Target, an HTH TetR-type domain-containing protein: MVKQTFLNLPDEKKKRITAALLHEFSNHALIDAQVARIVKDANIARGAFYKYFDNLTDAYTYLYRIAIQEIHMNMHPSEKFDPAFFYDRVCEFISETQHSKYEAMMKLHMLRNEAALPSAMKTNSEQLLKMSPEMWSAMVLSHEVINSVFVDPENREKNLKRFKESLYLIDRGSKR

Starting binder, a 112-residue nanobody: EVQLVESGGGLVQAGGSLRLSCVASGISVSTDGMAWYRQPPGNERDWVATITIVFTKYADSVKGRFTVSRDNAKNTLYLQMNSLEPEDTATYYCWDNDNFIWGQGTLVTVSS

Modelled complex:
Amino acid sequence: MVKQTFLNLPDEKKKRITAALLHEFSNHALIDAQVARIVKDANIARGAFYKYFDNLTDAYTYLYRIAIQEIHMNMHPSEKFDPAFFYDRVCEFISETQHSKYEAMMKLHMLRNEAALPSAMKTNSEQLLKMSPEMWSAMVLSHEVINSVFVDPENREKNLKRFKESLYLIDRGSKR
Amino acid sequence: EVQLVESGGGLVQAGGSLRLSCVASGISVSTDGMAWYRQPPGNERDWVATITIVFTKYADSVKGRFTVSRDNAKNTLYLQMNSLEPEDTATYYCWDNDNFIWGQGTLVTVSS
């Protein structure tokens, strides 16, 4: 969890430190990351890093949240199951990620870092249990197909086609 | 339990100002990505503004007129709306981007 000392920094300094994190985690998987490179890039003392973050995993988790917040910033949320809408939103997310400054970091996330962060994809478990079967299925399939586009790009079209077909199968079942 | 409650809507003349509040419980406005959306009568919800730890961004239609801010001590998100136009008439919603939760909305009517 990012510390209150970081939250209280001037916006310019928060942005500079965040940019240094993005540089490190765009070029190095979490297991290979170094505080020394980050503090040099951000022009801060090593001790200051630990006033802001507990460790590299904490700094990475903060950066990942910022990236997701920016990629999702202007995507219209849906409150009901609509297979065409879910398909379009997934394609938008993939495109926004690929055209963002976060692309390299997100690719490393999916290839290397996600498995090292067992709580990284944690959602509110009470919210998950309240989801309808079709909404929950759409969420799980969306996560899977997004990962597949970055991990297995040769099969992008096949995986997206299967995703779309799966959403429409679910739609037919939910109407019964 | 996560809950967002908007207030501060009402009737205001064109050129006027209004400040909306969104009081949050069960989440932290200081760390979550928070947003304002609006739904004009008979239309879909449109994005208005987003605030995070590191950035604040606005839709082109409200830039320079609207300011989003937050008060961490009160766990409250604000939308200061200046130079209001009749086109700003809508129900305004608070949104938590990390928890996927909407508030119930507050109606703003801008009269000429």

The site is mostly helical, taking in the target's L7, K14 and the stretch from Y62 to M73, and continues along a loop from N74 to E79. The nanobody's CDR1 and CDR2 meet the helices, CDR3 reaches target R65, Q69 and P77, and framework residues cover the loop. Numbering runs sequentially along each chain and follows no antibody scheme. All the structures and binding changes here are computed predictions, and none has been checked by measurement.

The first round mutates binder D to W at position 32 and T to N at position 52. The predicted effect on binding, judged against the starting design, is a reduction. In CDR1, D32 forms a salt bridge with target R65, which the tryptophan trades for packing against Y62, R65 and I66. N52 hydrogen-bonds to target Q69, while binder D98 loses its own bond to that residue. The missing charge pair is a plausible cause, though the two mutations can't be separated.

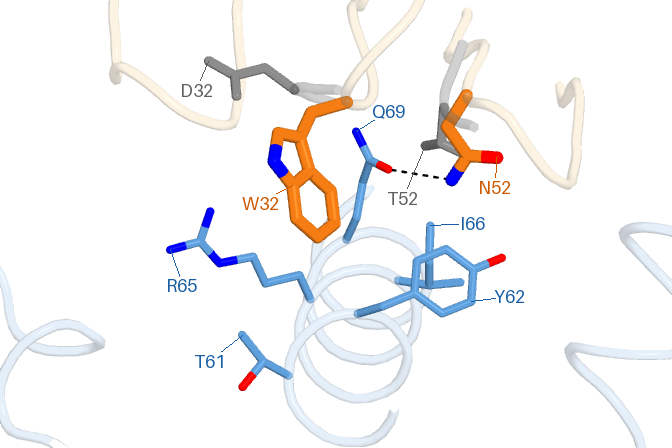
D to W at 32 and T to N at 52 near target Y62, R65, I66 and Q69, with old side chains gray, new ones orange and target residues blue. Only one of the repeated predictions is pictured each time, with dashes for its possible hydrogen bonds; the discussion ignores those that don't recur across predictions.

Next is F to L at position 55, in CDR2. This variant is predicted to bind about as well as the current lead, which is still the starting design. Leucine lies against target E70 and M73 just as phenylalanine does, so the aromatic ring seems dispensable.

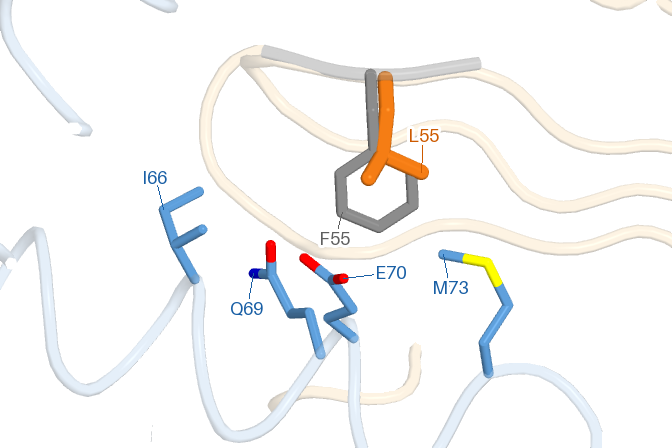
F to L at 55, beside target E70 and M73.

Round three tries I to N at position 53, and predicted binding is likely weaker than the lead's. The isoleucine nestles against target L7 and Y62, with its backbone hydrogen-bonded to K14. Asparagine still reaches K14 and Y62 but lets go of L7, and binder R70 ends up near the similarly charged K14. A polar amide probably suits this greasy patch poorly.

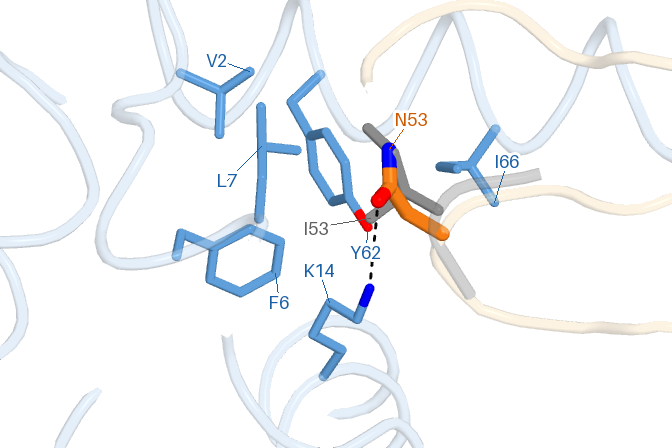
I to N at 53, with target L7, K14 and Y62.

Round four combines V to H at position 54 with D to N at position 98. The modelled effect is a drop in binding. Valine touches target K14 and I66, whereas histidine touches K15, T18 and I66. In CDR3, N98 keeps the hydrogen bond to target Q69 but, being uncharged, can't keep aspartate's salt bridge to R65. That loss may matter, although the histidine could share the blame.

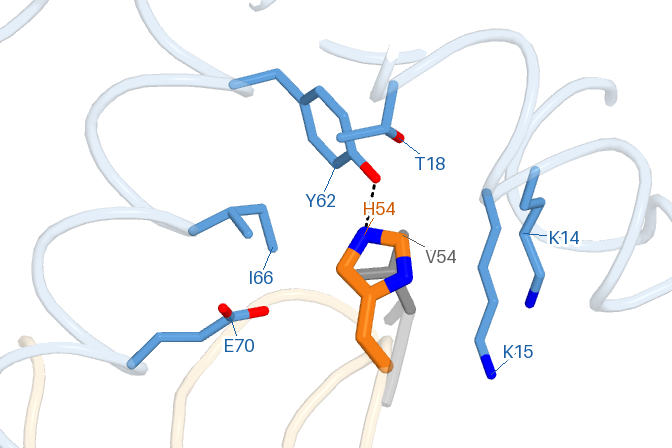
V to H at 54, among target K14, K15, T18 and I66.

With T to S at position 52 and F to P at position 55, the nanobody is expected to bind much as the lead does. Serine still rests on target Q69, while proline gives up the contacts with E70 and M73. The pose shifts, bringing new hydrogen bonds from binder T31 and Y37 and costing some packing at I53 and V54. These gains and losses may roughly cancel.

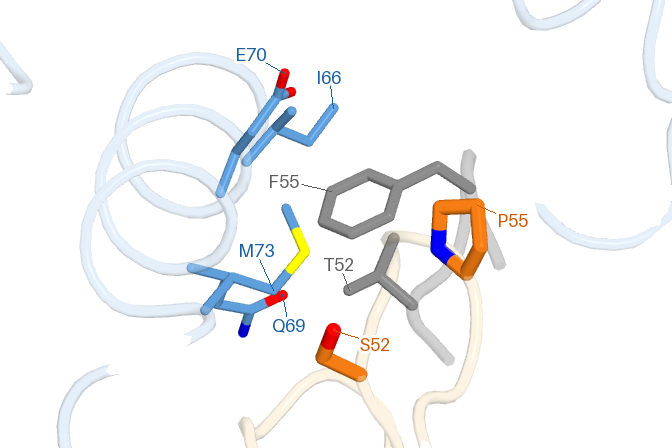
T to S at 52 and F to P at 55, near target Q69, E70 and M73.

Round six mutates S to T at position 30 and K to L at position 57. Predicted binding falls far below the lead's. S30 only grazes target L7, but K57 pairs with E70 and lies along M73. Leucine can't supply that charge, which makes it the natural suspect, but the variant can't be placed reliably on the target and neither mutation is tested alone.

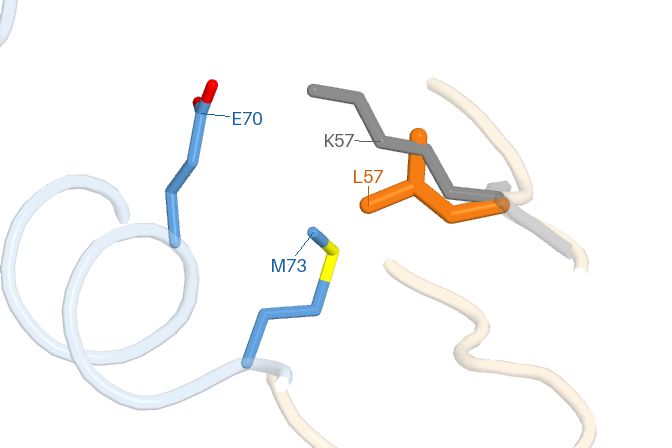
K to L at 57, laid onto the earlier design's pose beside target E70 and M73.

Then come N to Q at position 97 and I to F at position 101, both in CDR3. Their computed effect on binding is neutral. N97 hardly reaches target Q69 and H72, and the longer glutamine finds a hydrogen bond to the Q69 backbone, apparently to little benefit. Position 101 just brushes target Q127 with either side chain.

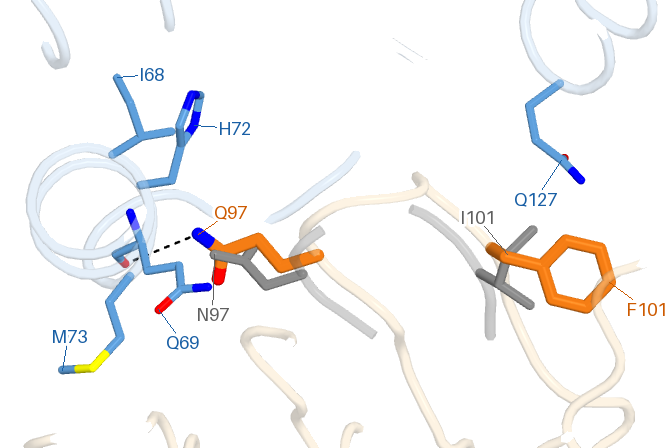
N to Q at 97 and I to F at 101, with target Q69, H72 and Q127.

Round eight makes I to W at position 53 and D to I at position 98. This variant is predicted to bind far worse, and no trustworthy pose emerges. Tryptophan may be too big for the isoleucine's place by target L7 and Y62, and I98 can offer neither the salt bridge to R65 nor the side-chain hydrogen bond to Q69.

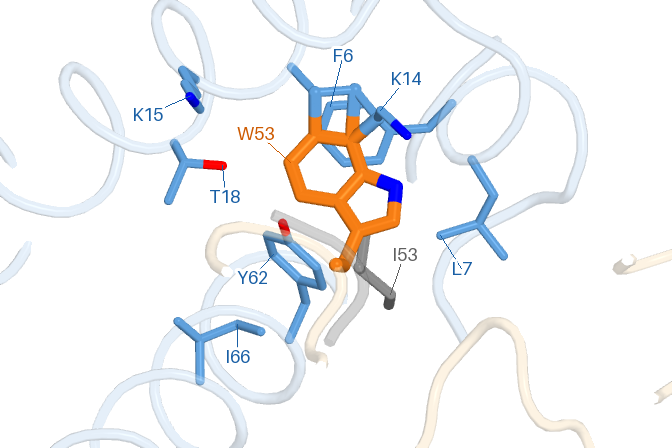
I to W at 53, among target L7, K14, Y62 and I66.

Round nine pairs I to F at position 53 with D to N at position 98. Expected binding is far weaker than the lead's, again without a dependable pose. The same N98 caused no such collapse alongside H54, which hints that a ring fits badly in the space by target L7 and Y62.

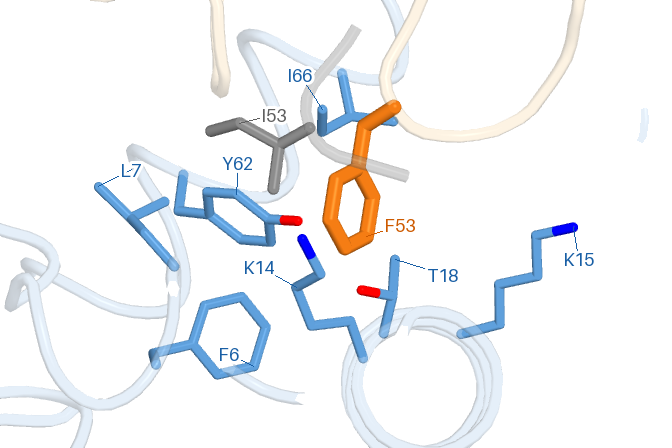
I to F at 53, among target L7, K14, Y62 and I66.

The next mutation is T to I at position 31, and its predicted effect is weaker binding. Threonine touches target L7, and its backbone hydrogen-bonds to R65. Isoleucine adds contact with target V2 but loses that bond. Elsewhere, binder R45 loses its salt bridge to target E79, and binder R70 approaches target K14. The extra packing seems not to cover these costs.

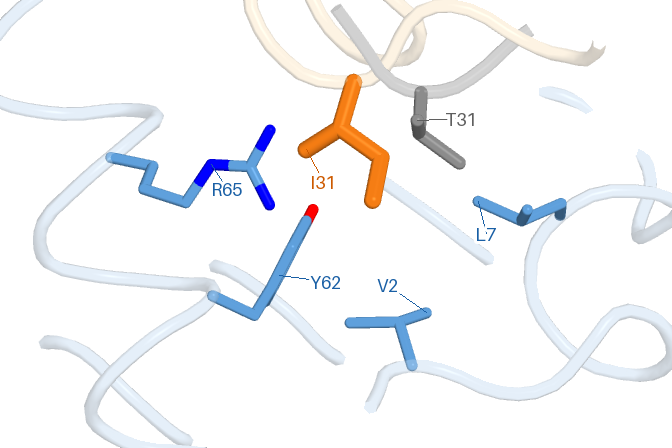
T to I at 31, near target V2, L7 and R65.

Round eleven puts in N to Y at position 97. This variant is predicted to bind better, and it becomes the current lead. Where asparagine scarcely meets the target, tyrosine packs against H72 and M73. Since glutamine's hydrogen bond made no evident difference, covering this surface with a broad ring is probably what helps.

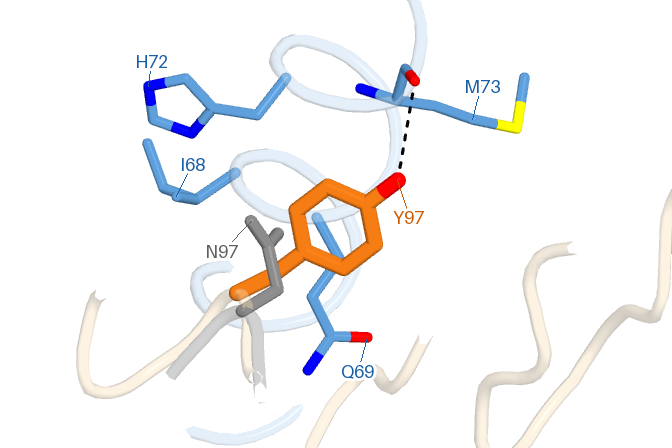
N to Y at 97, beside target H72 and M73.

On that background come S to A at position 30 and V to L at position 54. Predicted binding is stronger than the lead's, so both are carried forward. Alanine, like serine, only skims target L7. Leucine keeps valine's contacts with K14 and I66 and extends to K15 and T18, while binder W102 gains a hydrogen bond to the target's S78 backbone. Lysine's long hydrocarbon stem is a reasonable partner for leucine, so position 54 is the likelier contributor, though it isn't isolated.

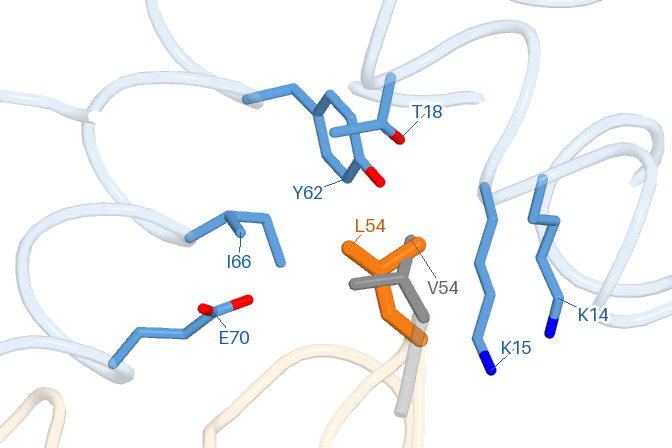
V to L at 54, among target K14, K15, T18 and I66.

Round thirteen tries A to F at position 30 and D to E at position 98. The computed effect is a reduction in binding. Phenylalanine gains packing on target Q4 and L7, and glutamate preserves both the R65 salt bridge and the Q69 hydrogen bond. The W102 bond to target S78 disappears, but the local contacts don't explain the decline.

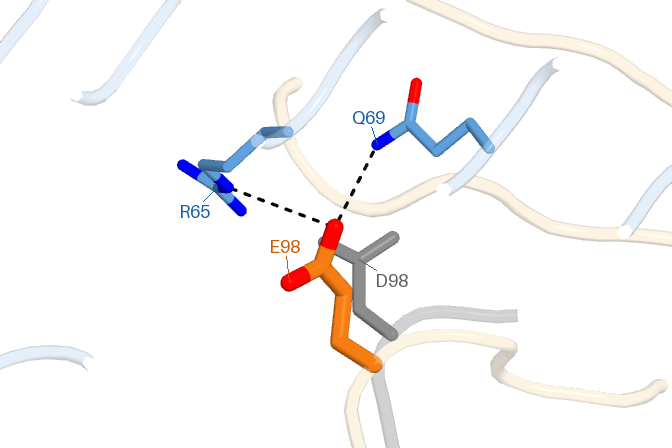
D to E at 98, with target R65 and Q69.

With T to W at position 31 and I to K at position 53, the nanobody is expected to bind far worse. Tryptophan spreads over target M1, V2 and L7 but drops threonine's hydrogen bond to R65. Lysine retains the isoleucine's contacts, yet brings a positive charge close to that same arginine. Repulsion may be a large part of the problem.

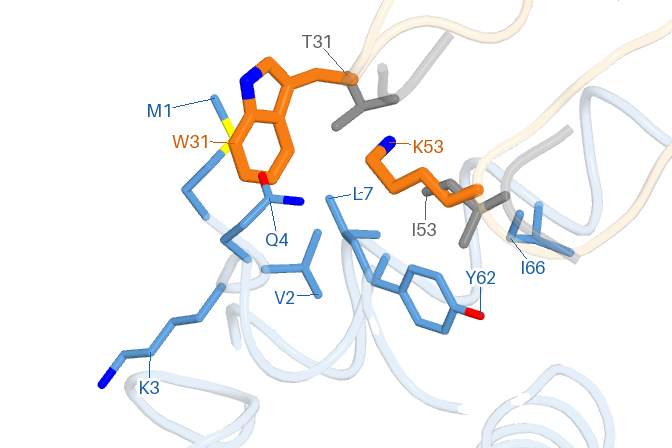
T to W at 31 and I to K at 53, near target M1, V2, L7 and Y62.

Round fifteen mutates F to Y at position 55 and F to D at position 100. Modelled binding is far weaker than the lead's. Y55 stays on target E70 and hydrogen-bonds to the Q69 backbone, but leaves M73. F100 packs on target H72, whereas aspartate makes no lasting contact. Position 55 has already tolerated leucine and proline, so I suspect the lost ring at 100, although the new hydroxyl isn't cleared.

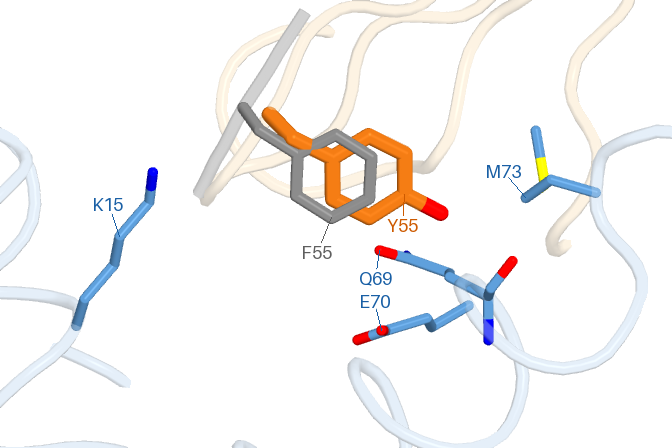
F to Y at 55, near target Q69, E70 and M73.

Next are G to L at position 26 and W to Y at position 95. The predicted effect is neutral, and the lead stays. Position 26 has no consistent target contact either way. Tyrosine sits against target P77 as tryptophan does, suggesting that either aromatic face suits the proline ring.

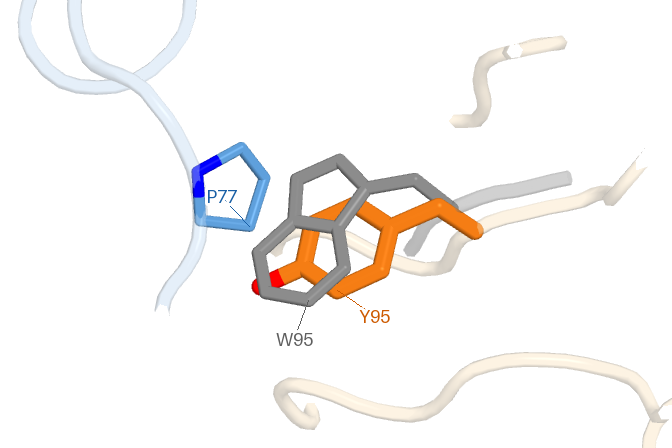
W to Y at 95, beside target P77.

Round seventeen combines D to E at position 98 with N to R at position 99. This variant is predicted to bind worse. E98 maintains the polar links to target R65 and Q69 but lacks aspartate's packing on Q69, and position 99 remains at the fringe of N124 and Q127. Binder W102 again loses its bond to target S78. With both E98 variants falling behind, the extra methylene may be unwelcome.

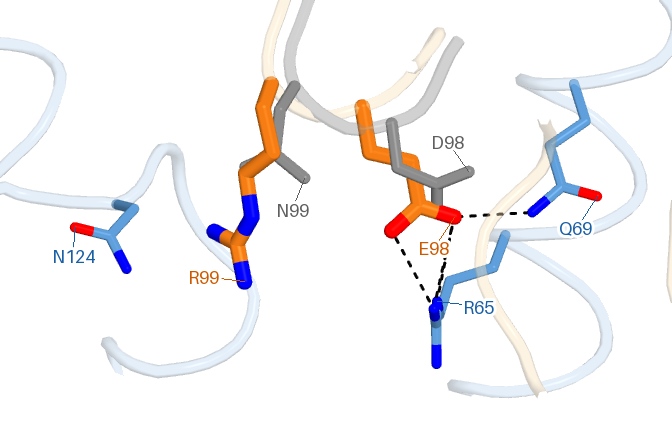
D to E at 98 and N to R at 99, with target R65, Q69 and N124.

Round eighteen brings T to L at position 31 and G to M at position 33. Predicted binding is stronger than the lead's, and both are kept. Leucine gives up threonine's hydrogen bond to target R65, but packs on M1, V2, L7 and R65 and bonds to Q69 through its backbone. Glycine hardly meets Q69, while methionine stretches across Q69, H72 and M73. The pose shifts, with binder Y37 and W47 engaging target H76 and I53 trading L7 for R65. Filling the space at 33 is an appealing explanation, especially as the I31 and W31 variants fared poorly, but L31 may contribute too.

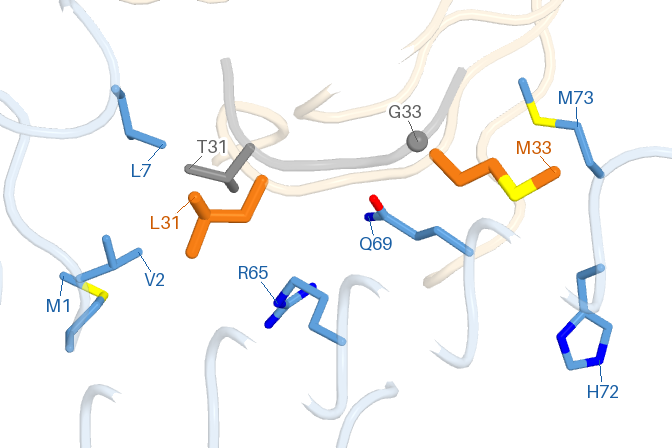
T to L at 31 and G to M at 33, with target M1, V2, L7, R65, Q69, H72 and M73.

That design is the best overall, carrying A30, L31, M33, L54 and Y97. It is predicted to bind far better than the start, and its modelled interface is confident.

Final sequence: EVQLVESGGGLVQAGGSLRLSCVASGISVALDMMAWYRQPPGNERDWVATITILFTKYADSVKGRFTVSRDNAKNTLYLQMNSLEPEDTATYYCWDYDNFIWGQGTLVTVSS

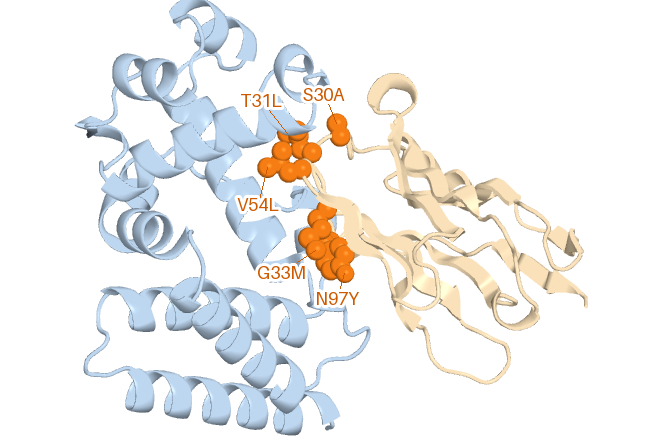
The whole final complex, with the target pale blue, the binder pale orange and side chains that differ from the start as orange spheres.

For this target, the predictions favor aspartates at binder positions 32 and 98 facing R65, surrounded by aliphatic packing. That means leucine at 31 near the target's N terminus, methionine at 33 across Q69, H72 and M73, isoleucine at 53 against Y62, and leucine at 54 by K14, T18 and I66. Tyrosine at 97 has the clearest individual support, though in the final pose it hydrogen-bonds to the target's M75 backbone in place of its earlier packing. Binder K57, which ends up on target M73 and N74, and F100 look worth keeping. On the target's H76 to E79 loop, the models retain binder Y37, W47, W102 and an aromatic at 95, with R45 pairing with E79.

Position 55 accepts smaller nonpolar residues, and 26 and 101 seem forgiving. The predictions disfavor polar, positive or aromatic residues at 53, isoleucine or tryptophan at 31, and removing or lengthening the acid at 98, with the caution that most of these were tried only alongside a second mutation.